# Fitting a minibinder to a peroxiredoxin surface

How can a small helical protein cover exposed hydrophobic side chains while satisfying the charged and polar groups between them? That was the problem posed by this site on a thioredoxin-dependent peroxiredoxin from Chloroflexota. Burying a greasy surface pays, but polar groups stripped of water need new partners.

The target sequence: MTCASLISTVEEAADLSVEVGKQAPDFTLRDENNEKITLSELKGEPVVLMFYPLDFSPLCTTEHCSMRDSAHEQFAAAGARVYGISRDSRWTHHAFKEKENLPYSLLADMSGDVARAYGTWSEEAGVAERLTVVIGPDGVVRHLQRTENRGQERDHSESVAALQSASR

The starting minibinder, 71 residues long: GDDDDDDDDDDDEAFERVLREVMERYGSSDTREIFKYLRKDAKEEGMSAKEAIRYMKDYFKSLSMVDYFDQ

Computed backbone of the complex, before any changes:
Amino acid sequence: MTCASLISTVEEAADLSVEVGKQAPDFTLRDENNEKITLSELKGEPVVLMFYPLDFSPLCTTEHCSMRDSAHEQFAAAGARVYGISRDSRWTHHAFKEKENLPYSLLADMSGDVARAYGTWSEEAGVAERLTVVIGPDGVVRHLQRTENRGQERDHSESVAALQSASR
Amino acid sequence: GDDDDDDDDDDDEAFERVLREVMERYGSSDTREIFKYLRKDAKEEGMSAKEAIRYMKDYFKSLSMVDYFDQ
Repeated sequence: MTCASLISTVEEAADLSVEVGKQAPDFTLRDENNEKITLSELKGEPVVLMFYPLDFSPLCTTEHCSMRDSAHEQFAAAGARVYGISRDSRWTHHAFKEKENLPYSLLADMSGDVARAYGTWSEEAGVAERLTVVIGPDGVVRHLQRTENRGQERDHSESVAALQSASR
Repeated sequence: GDDDDDDDDDDDEAFERVLREVMERYGSSDTREIFKYLRKDAKEEGMSAKEAIRYMKDYFKSLSMVDYFDQ
């Protein structure tokens, strides 16, 4: 416990963001069925959070479809739960999940506060950016995947590989 | 009567104007369906008409920014 430790503590409190090796910021959000999901209650299993801008966006739809068709099975085989997170309401999530036949739940971050806590909120666009967070069973962040910009589709295989490595 | 139901027709006209603006700017097969879901969101969240219109306009502004950066 040193002066550097105090400075580090102030910096972390003032610059809230997700980092590999740190406990993932906790939250409670509702899924498309209005069921509460609290991140800290999921300890014991790996968790994958897929932040994305908006339901029904063509690029977001493409990312969800590739998750549905390939990556989700690999995450599930590693014992992970997958959640998509966007500012959309539970009604919009329900319609989108049904339309695209998604096999995982979507969480409603309507205020954007969870995306802000994860350092992935765009104040200009009013949406979350494309961030995937791989969280170990201990609640510690093991991997962060970002694209170069919002217009670039995320390749889920990067986070699948990271989860498979972290599960050791 | 003397209840506040008379404002519902004015609100519907305002929502139709917003839909028309959004269709001109963003127009896709999904736009009308998305608009329907946003009205449902606003009703469930107890938004006033003014709040709902702002919510809907903000949503489509965000959607246009997500879909059109890199033109």

At the outset, the binder's second helix lay against target Phe56 and the helix bearing target Trp91 and Ala95. Its third helix covered the target loops around Leu54 and Ala125. A script chose the swaps, and each candidate was built on and compared with the incumbent, the best design so far. Every structure and binding verdict here came from prediction, not measurement.

## 1. Asp58Glu

Asp58Glu, in the binder's third helix, was predicted to be harmful. Aspartate had made no steady target contact, yet with glutamate the binder could not be placed reliably. The contacts did not explain why one extra methylene mattered.

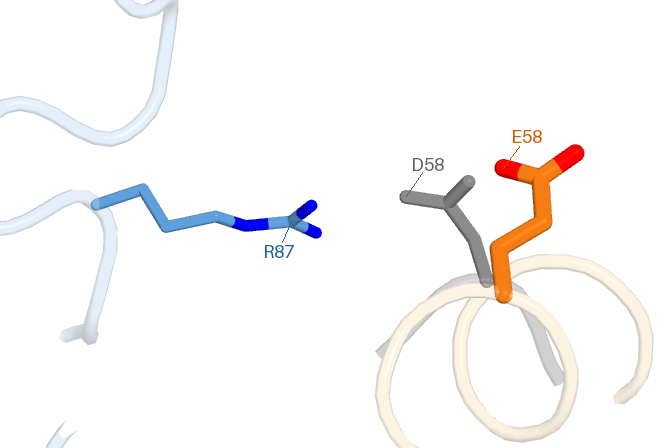
Asp58Glu beside target Arg87, with the old side chain gray, the new one orange and target residues blue. Each close-up shows one of several predicted models, with close polar atoms joined by dashes; the text counts only contacts that most of the models share.

## 2. Asp41Glu, Asp58Leu, Leu63Ile and Phe69Glu

With Asp41Glu, Asp58Leu, Leu63Ile and Phe69Glu together, computed binding went down sharply. Binder Asp41 had hydrogen-bonded to target Ser89 and Thr92, and binder Leu63 had rested against target Leu54 and Ser57; the other two lacked steady partners. No convincing arrangement emerged. A longer acid or a differently branched hydrophobe may have fitted poorly, but no single swap could be blamed.

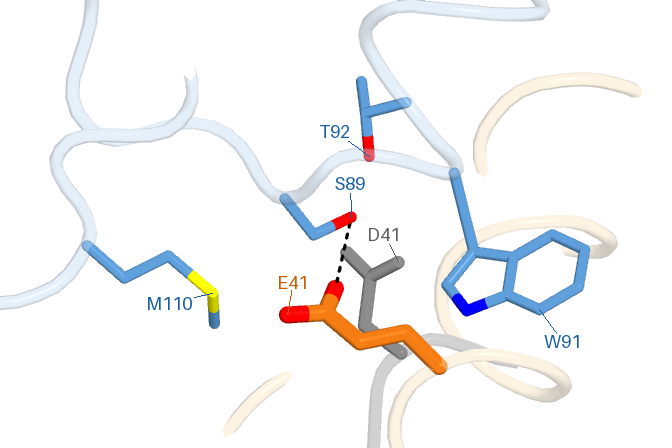
Asp41Glu with target Ser89, Trp91, Thr92 and Met110.

## 3. Met65Lys

The third-helix swap Met65Lys was expected to hurt. Methionine had lain against target Glu124 and Ala125, whereas lysine left the binder's position uncertain. A positive charge near glutamate might look attractive, but the nonpolar contact was perhaps worth more.

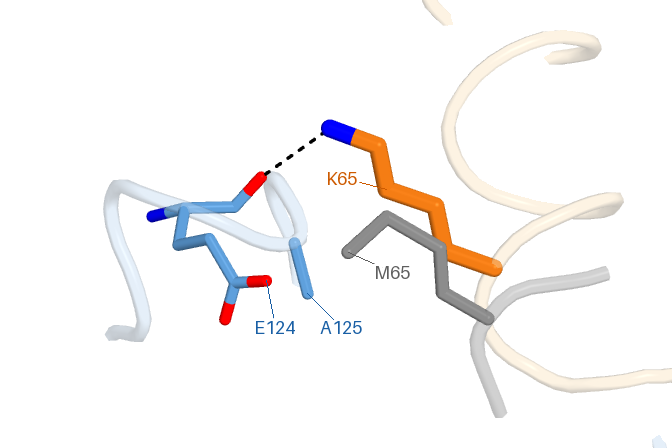
Met65Lys with target Glu124 and Ala125.

## 4. Asp67Asn

Asp67Asn was predicted to be harmless but no better. Aspartate had hydrogen-bonded to target Ser57 and leaned on Pro58; the neutral amide only grazed them. Gains elsewhere, including binder Tyr37 against target Trp91 and Thr92, may have balanced the losses. The starting design remained the incumbent.

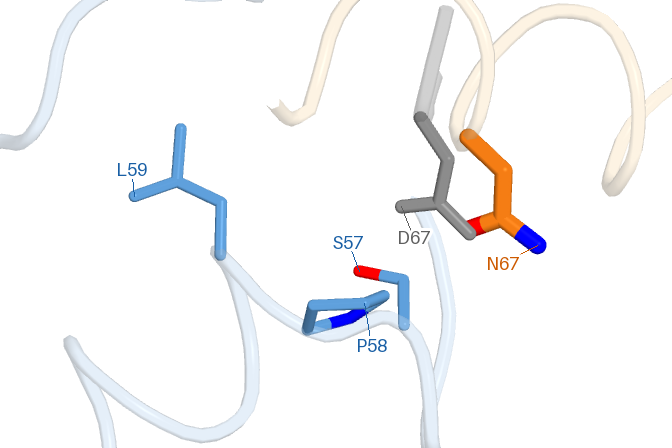
Asp67Asn with target Ser57, Pro58 and Leu59.

## 5. Ile34Trp, Asp41Asn, Leu63Arg and Asp70Glu

The combination of Ile34Trp, Asp41Asn, Leu63Arg and Asp70Glu was predicted to stabilize the complex, and all four swaps were carried forward. In the second helix, position 34 moved from target Phe56 to Thr92, while position 41 exchanged its hydrogen bonds for contact with target Trp91. In the third, Arg63 still touched target Leu54, as leucine had.

Binder Asp70 had lacked a steady partner. Glu70 formed a salt bridge with target Arg130 and hydrogen bonds to target Ser57 and the Leu59 backbone. Its extra reach plausibly brought the carboxylate to these donors, although this candidate did not isolate that effect.

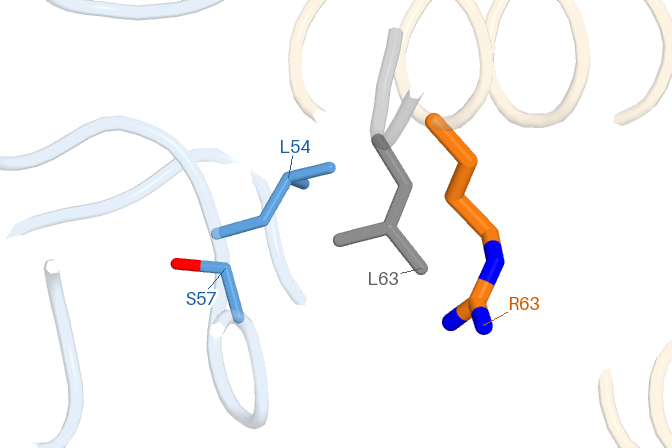
Leu63Arg with target Leu54 and Ser57.

## 6. Phe69Leu

On the new incumbent, Phe69Leu lowered computed binding. Both side chains met target Arg150, but binder Tyr59 lost its hydrogen bond to target Asp88, and binder Glu45 left target Met110. The broad ring may have helped seat the whole binder.

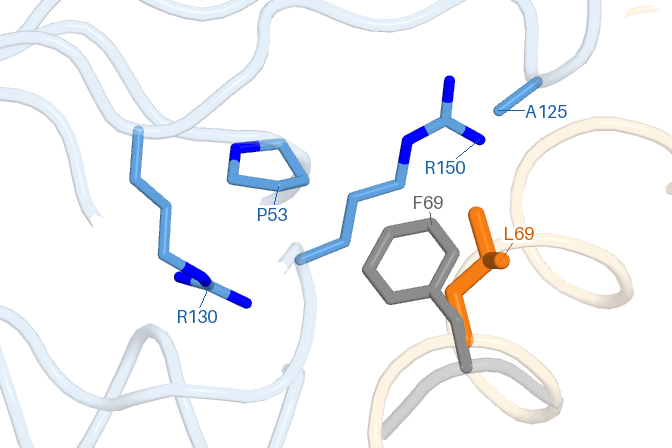
Phe69Leu with target Pro53, Ala125, Arg130 and Arg150.

## 7. Glu70His

Glu70His was predicted to destabilize the complex. Histidine lay against target Pro58, giving up glutamate's salt bridge and hydrogen bonds. Binder Asp67 picked up a bond to target Ser57, but a mostly neutral ring seemed a poor substitute for a carboxylate near target Arg130.

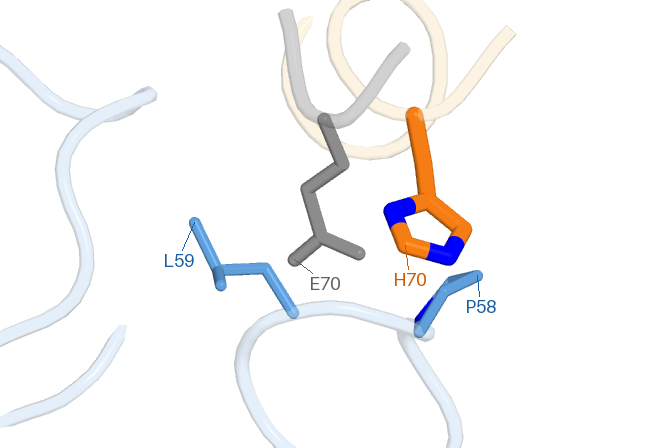
Glu70His with target Pro58 and Leu59, the old binder superimposed on the new pose.

## 8. Glu44Arg, Tyr55His, Lys61Tyr and Phe69Met

Together, Glu44Arg, Tyr55His, Lys61Tyr and Phe69Met were expected to hurt. Binder position 44 lost target Trp91, and position 61 lost its faint contact with target Glu124. Position 55 traded target Met110 for a hydrogen bond to Ser89, while binder Met69 kept target Arg150 and added Glu124 and Ala125.

The bond from binder Tyr59 to target Asp88 disappeared again. The new contacts apparently did not repay the losses, though the responsible swap remained unknown.

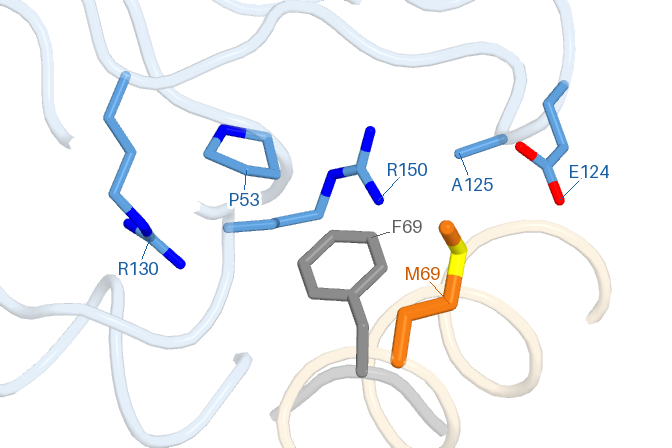
Phe69Met with target Glu124, Ala125 and Arg150 among the surrounding residues.

## 9. Tyr37Arg, Met47Phe, Tyr59Ser and Glu70Ala

The candidate carrying Tyr37Arg, Met47Phe, Tyr59Ser and Glu70Ala showed a steep fall in computed binding, with no dependable placement. Binder Tyr37 had bonded to the backbone of target Trp91, binder Tyr59 had engaged target Leu54 and Asp88, and Met47, in a binder loop, had brushed target Met110. Removing two rings along with the polar network of binder Glu70 probably weakened both helices' hold at once.

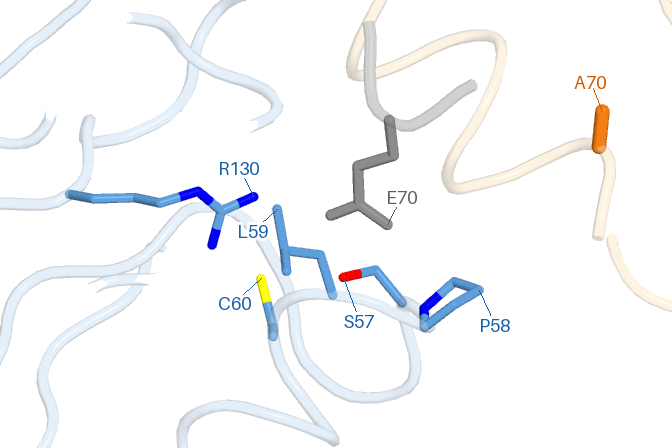
Glu70Ala overlaid on the earlier pose, with target Ser57, Pro58, Leu59, Cys60 and Arg130.

## 10. Glu45Tyr, Asp58Gly, Val66Pro and Glu70Arg

Combining Glu45Tyr, Asp58Gly, Val66Pro and Glu70Arg was predicted to be very harmful, and the resulting geometry was uncertain. Binder Glu45 and Glu70 had paired with target Arg90 and Arg130, respectively. Binder Asp58 had skimmed target Arg87, and binder Val66 had nestled against target Pro53, Leu54 and Val127.

Glycine and proline both tend to disrupt helices, and the new arginine could have repelled target Arg130. These possible causes could not be separated.

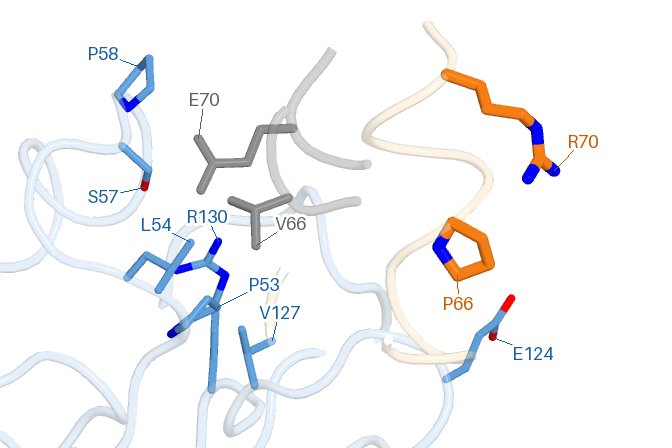
Glu70Arg and Val66Pro overlaid on the earlier pose, with target residues including Pro53, Leu54, Val127 and Arg130.

## 11. Lys61Leu

Lys61Leu alone was expected to hurt badly. This third-helix lysine had only grazed target Glu124, yet leucine left no trustworthy docking arrangement. Lost electrostatic attraction may have contributed, but so faint a contact did not explain so large an effect.

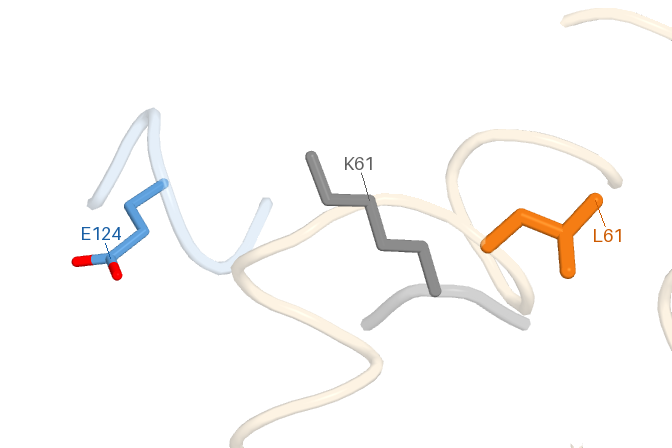
Lys61Leu overlaid on the earlier pose, beside target Glu124.

## 12. Glu70Val

Computed binding went down with Glu70Val. Valine settled against target Pro58 and Leu59, but its side chain could form neither hydrogen bonds nor a salt bridge. As with histidine, simple packing appeared unable to replace glutamate's polar network.

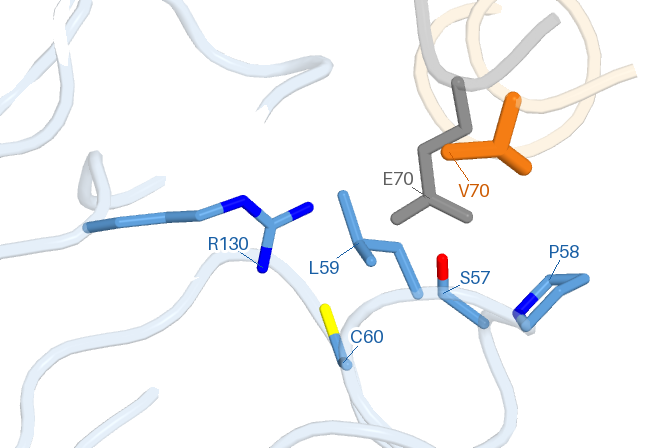
Glu70Val with target Ser57, Pro58, Leu59, Cys60 and Arg130.

## 13. Glu44Val

Glu44Val, in the second helix, was predicted to be harmful. Glutamate had lain against target Trp91, which valine scarcely reached, and binder Glu45 lost contact with target Met110. Reach may have counted for more than hydrophobicity, since even a charged side chain offers methylenes to a ring.

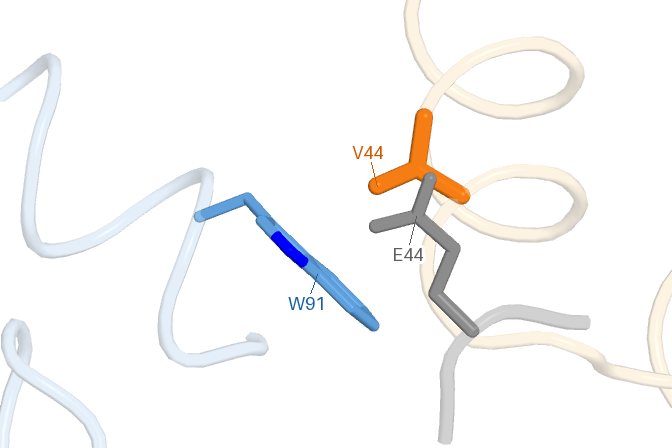
Glu44Val beside target Trp91.

## 14. Asp58Arg

Asp58Arg was predicted to destabilize the complex severely. Aspartate had lightly touched target Arg87; with arginine, no reliable pose was found. Charge repulsion was a plausible contributor, but glutamate had also fared poorly here, suggesting that length mattered too.

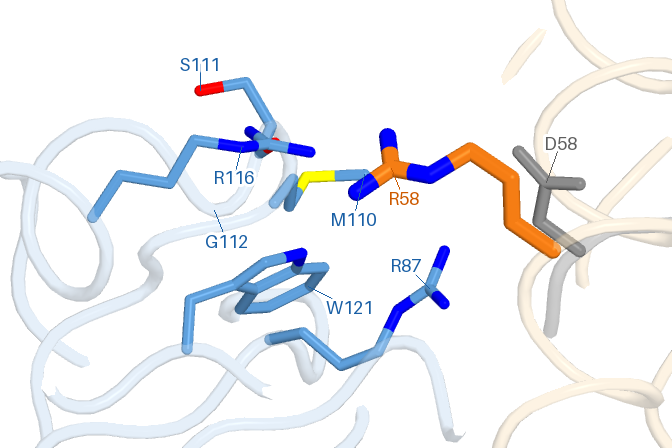
Asp58Arg overlaid on the earlier pose, with target residues including Arg87, Met110, Arg116 and Trp121.

## 15. Trp34Leu

With Trp34Leu, computed binding went up, and this candidate became the incumbent. Tryptophan had rested on target Thr92, whereas leucine met target Phe56, as the original isoleucine had. The binder shifted: its Tyr37 gained target Phe56 and Ala95, moving its hydrogen bond from the Trp91 backbone to that of Ala95, while binder Asn41 and Glu44 left Trp91. A smaller aliphatic side chain may have let the second helix settle around target Phe56.

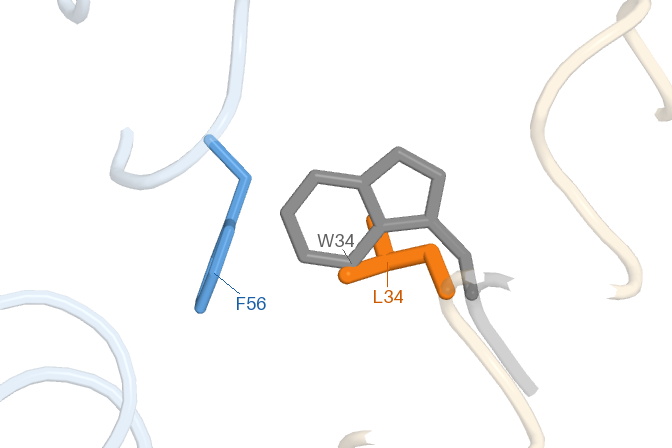
Trp34Leu beside target Phe56, the old binder superimposed on the new pose.

## 16. Tyr37Leu

Tyr37Leu was expected to hurt greatly. Tyrosine had spanned target Phe56, Ala95 and Lys99 and bonded to the Ala95 backbone. Leucine merely brushed target Trp91, Thr92 and Ala95, and binder Tyr59 lost target Phe56 and Thr92. This position seemed to need the reach of a ring, its hydroxyl, or both.

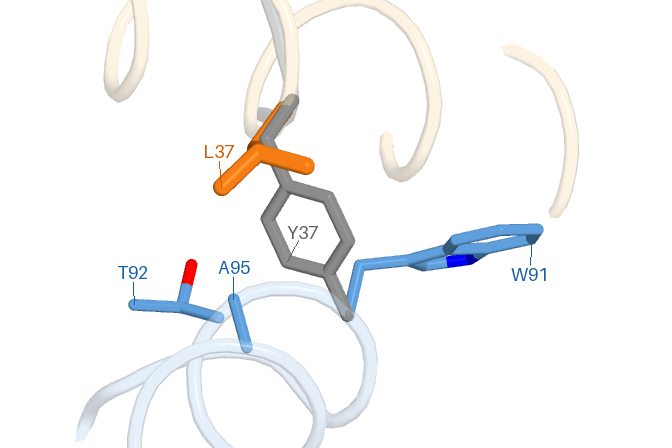
Tyr37Leu with target Trp91, Thr92 and Ala95, the old binder superimposed on the new pose.

## 17. Glu45Gln

Glu45Gln was predicted to be helpful and was kept. Glutamate had lain against target Trp91 and His94, while glutamine had no steady partner. The pose changed again, taking binder Tyr37 from target Phe56 and Lys99 to Trp91 and Thr92, and bringing binder Lys40 onto Trp91. Shedding a charge may have eased burial of the second helix, but the contacts offered no clear explanation.

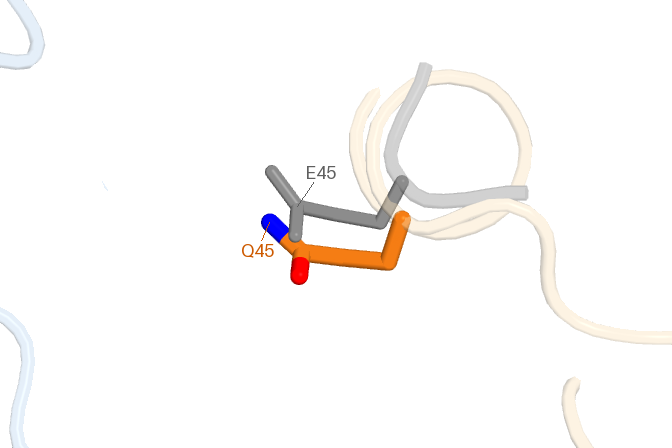
Glu45Gln, the old binder superimposed on the new pose, with no target residue near enough to draw.

## 18. Asn41Ser

Asn41Ser raised computed binding and was carried forward. Asparagine had by now been resting against target Ser89 and Met110; serine only just reached target Ala95. As the binder shifted, its Lys40 left target Trp91, and its Tyr37 regained target Phe56, Lys99 and the bond to the Ala95 backbone. The small side chain probably helped by making room for its neighbours.

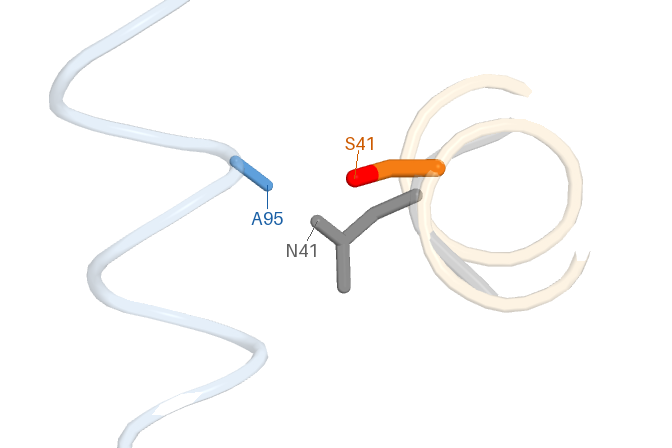
Asn41Ser beside target Ala95, the old binder superimposed on the new pose.

## The resulting complex

That last candidate was the best overall, with a confidently modelled interface and far better predicted binding than the start. It carried Ile34Leu, Asp41Ser, Glu45Gln, Leu63Arg and Asp70Glu.

Its sequence: GDDDDDDDDDDDEAFERVLREVMERYGSSDTRELFKYLRKSAKEQGMSAKEAIRYMKDYFKSRSMVDYFEQ

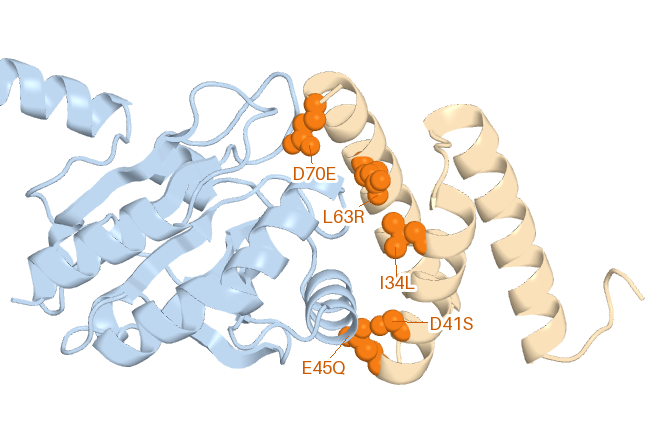
The whole final complex, with the target pale blue, the binder pale orange and side chains that differ from the start as orange spheres.

## What this target wanted from a binder

On the binder's second helix, the predictions favored aliphatic Leu34 and aromatic Tyr37 which, with Leu38, covered target Phe56. They preferred a small serine at 41 and a neutral amide at 45. In the final model, binder Gln45 bonded to the backbone of target Trp91, a residue also contacted by binder Met47 and Tyr55.

On the third helix, Tyr59, Arg63 and Val66 gathered around target Leu54, though none was tested alone. The predictions favored methionine at 65 and phenylalanine at 69, both near target Ala125, and retaining lysine at 61. They also favored two acids of different reach: binder Asp58 for target Arg87 and binder Glu70 for target Arg130.

They argued against lengthening position 58 or reversing its charge, removing the charge at 61 or 70, putting lysine at 65, and trading Tyr37, Phe69 or, in an earlier pose, Glu44 for smaller aliphatic residues.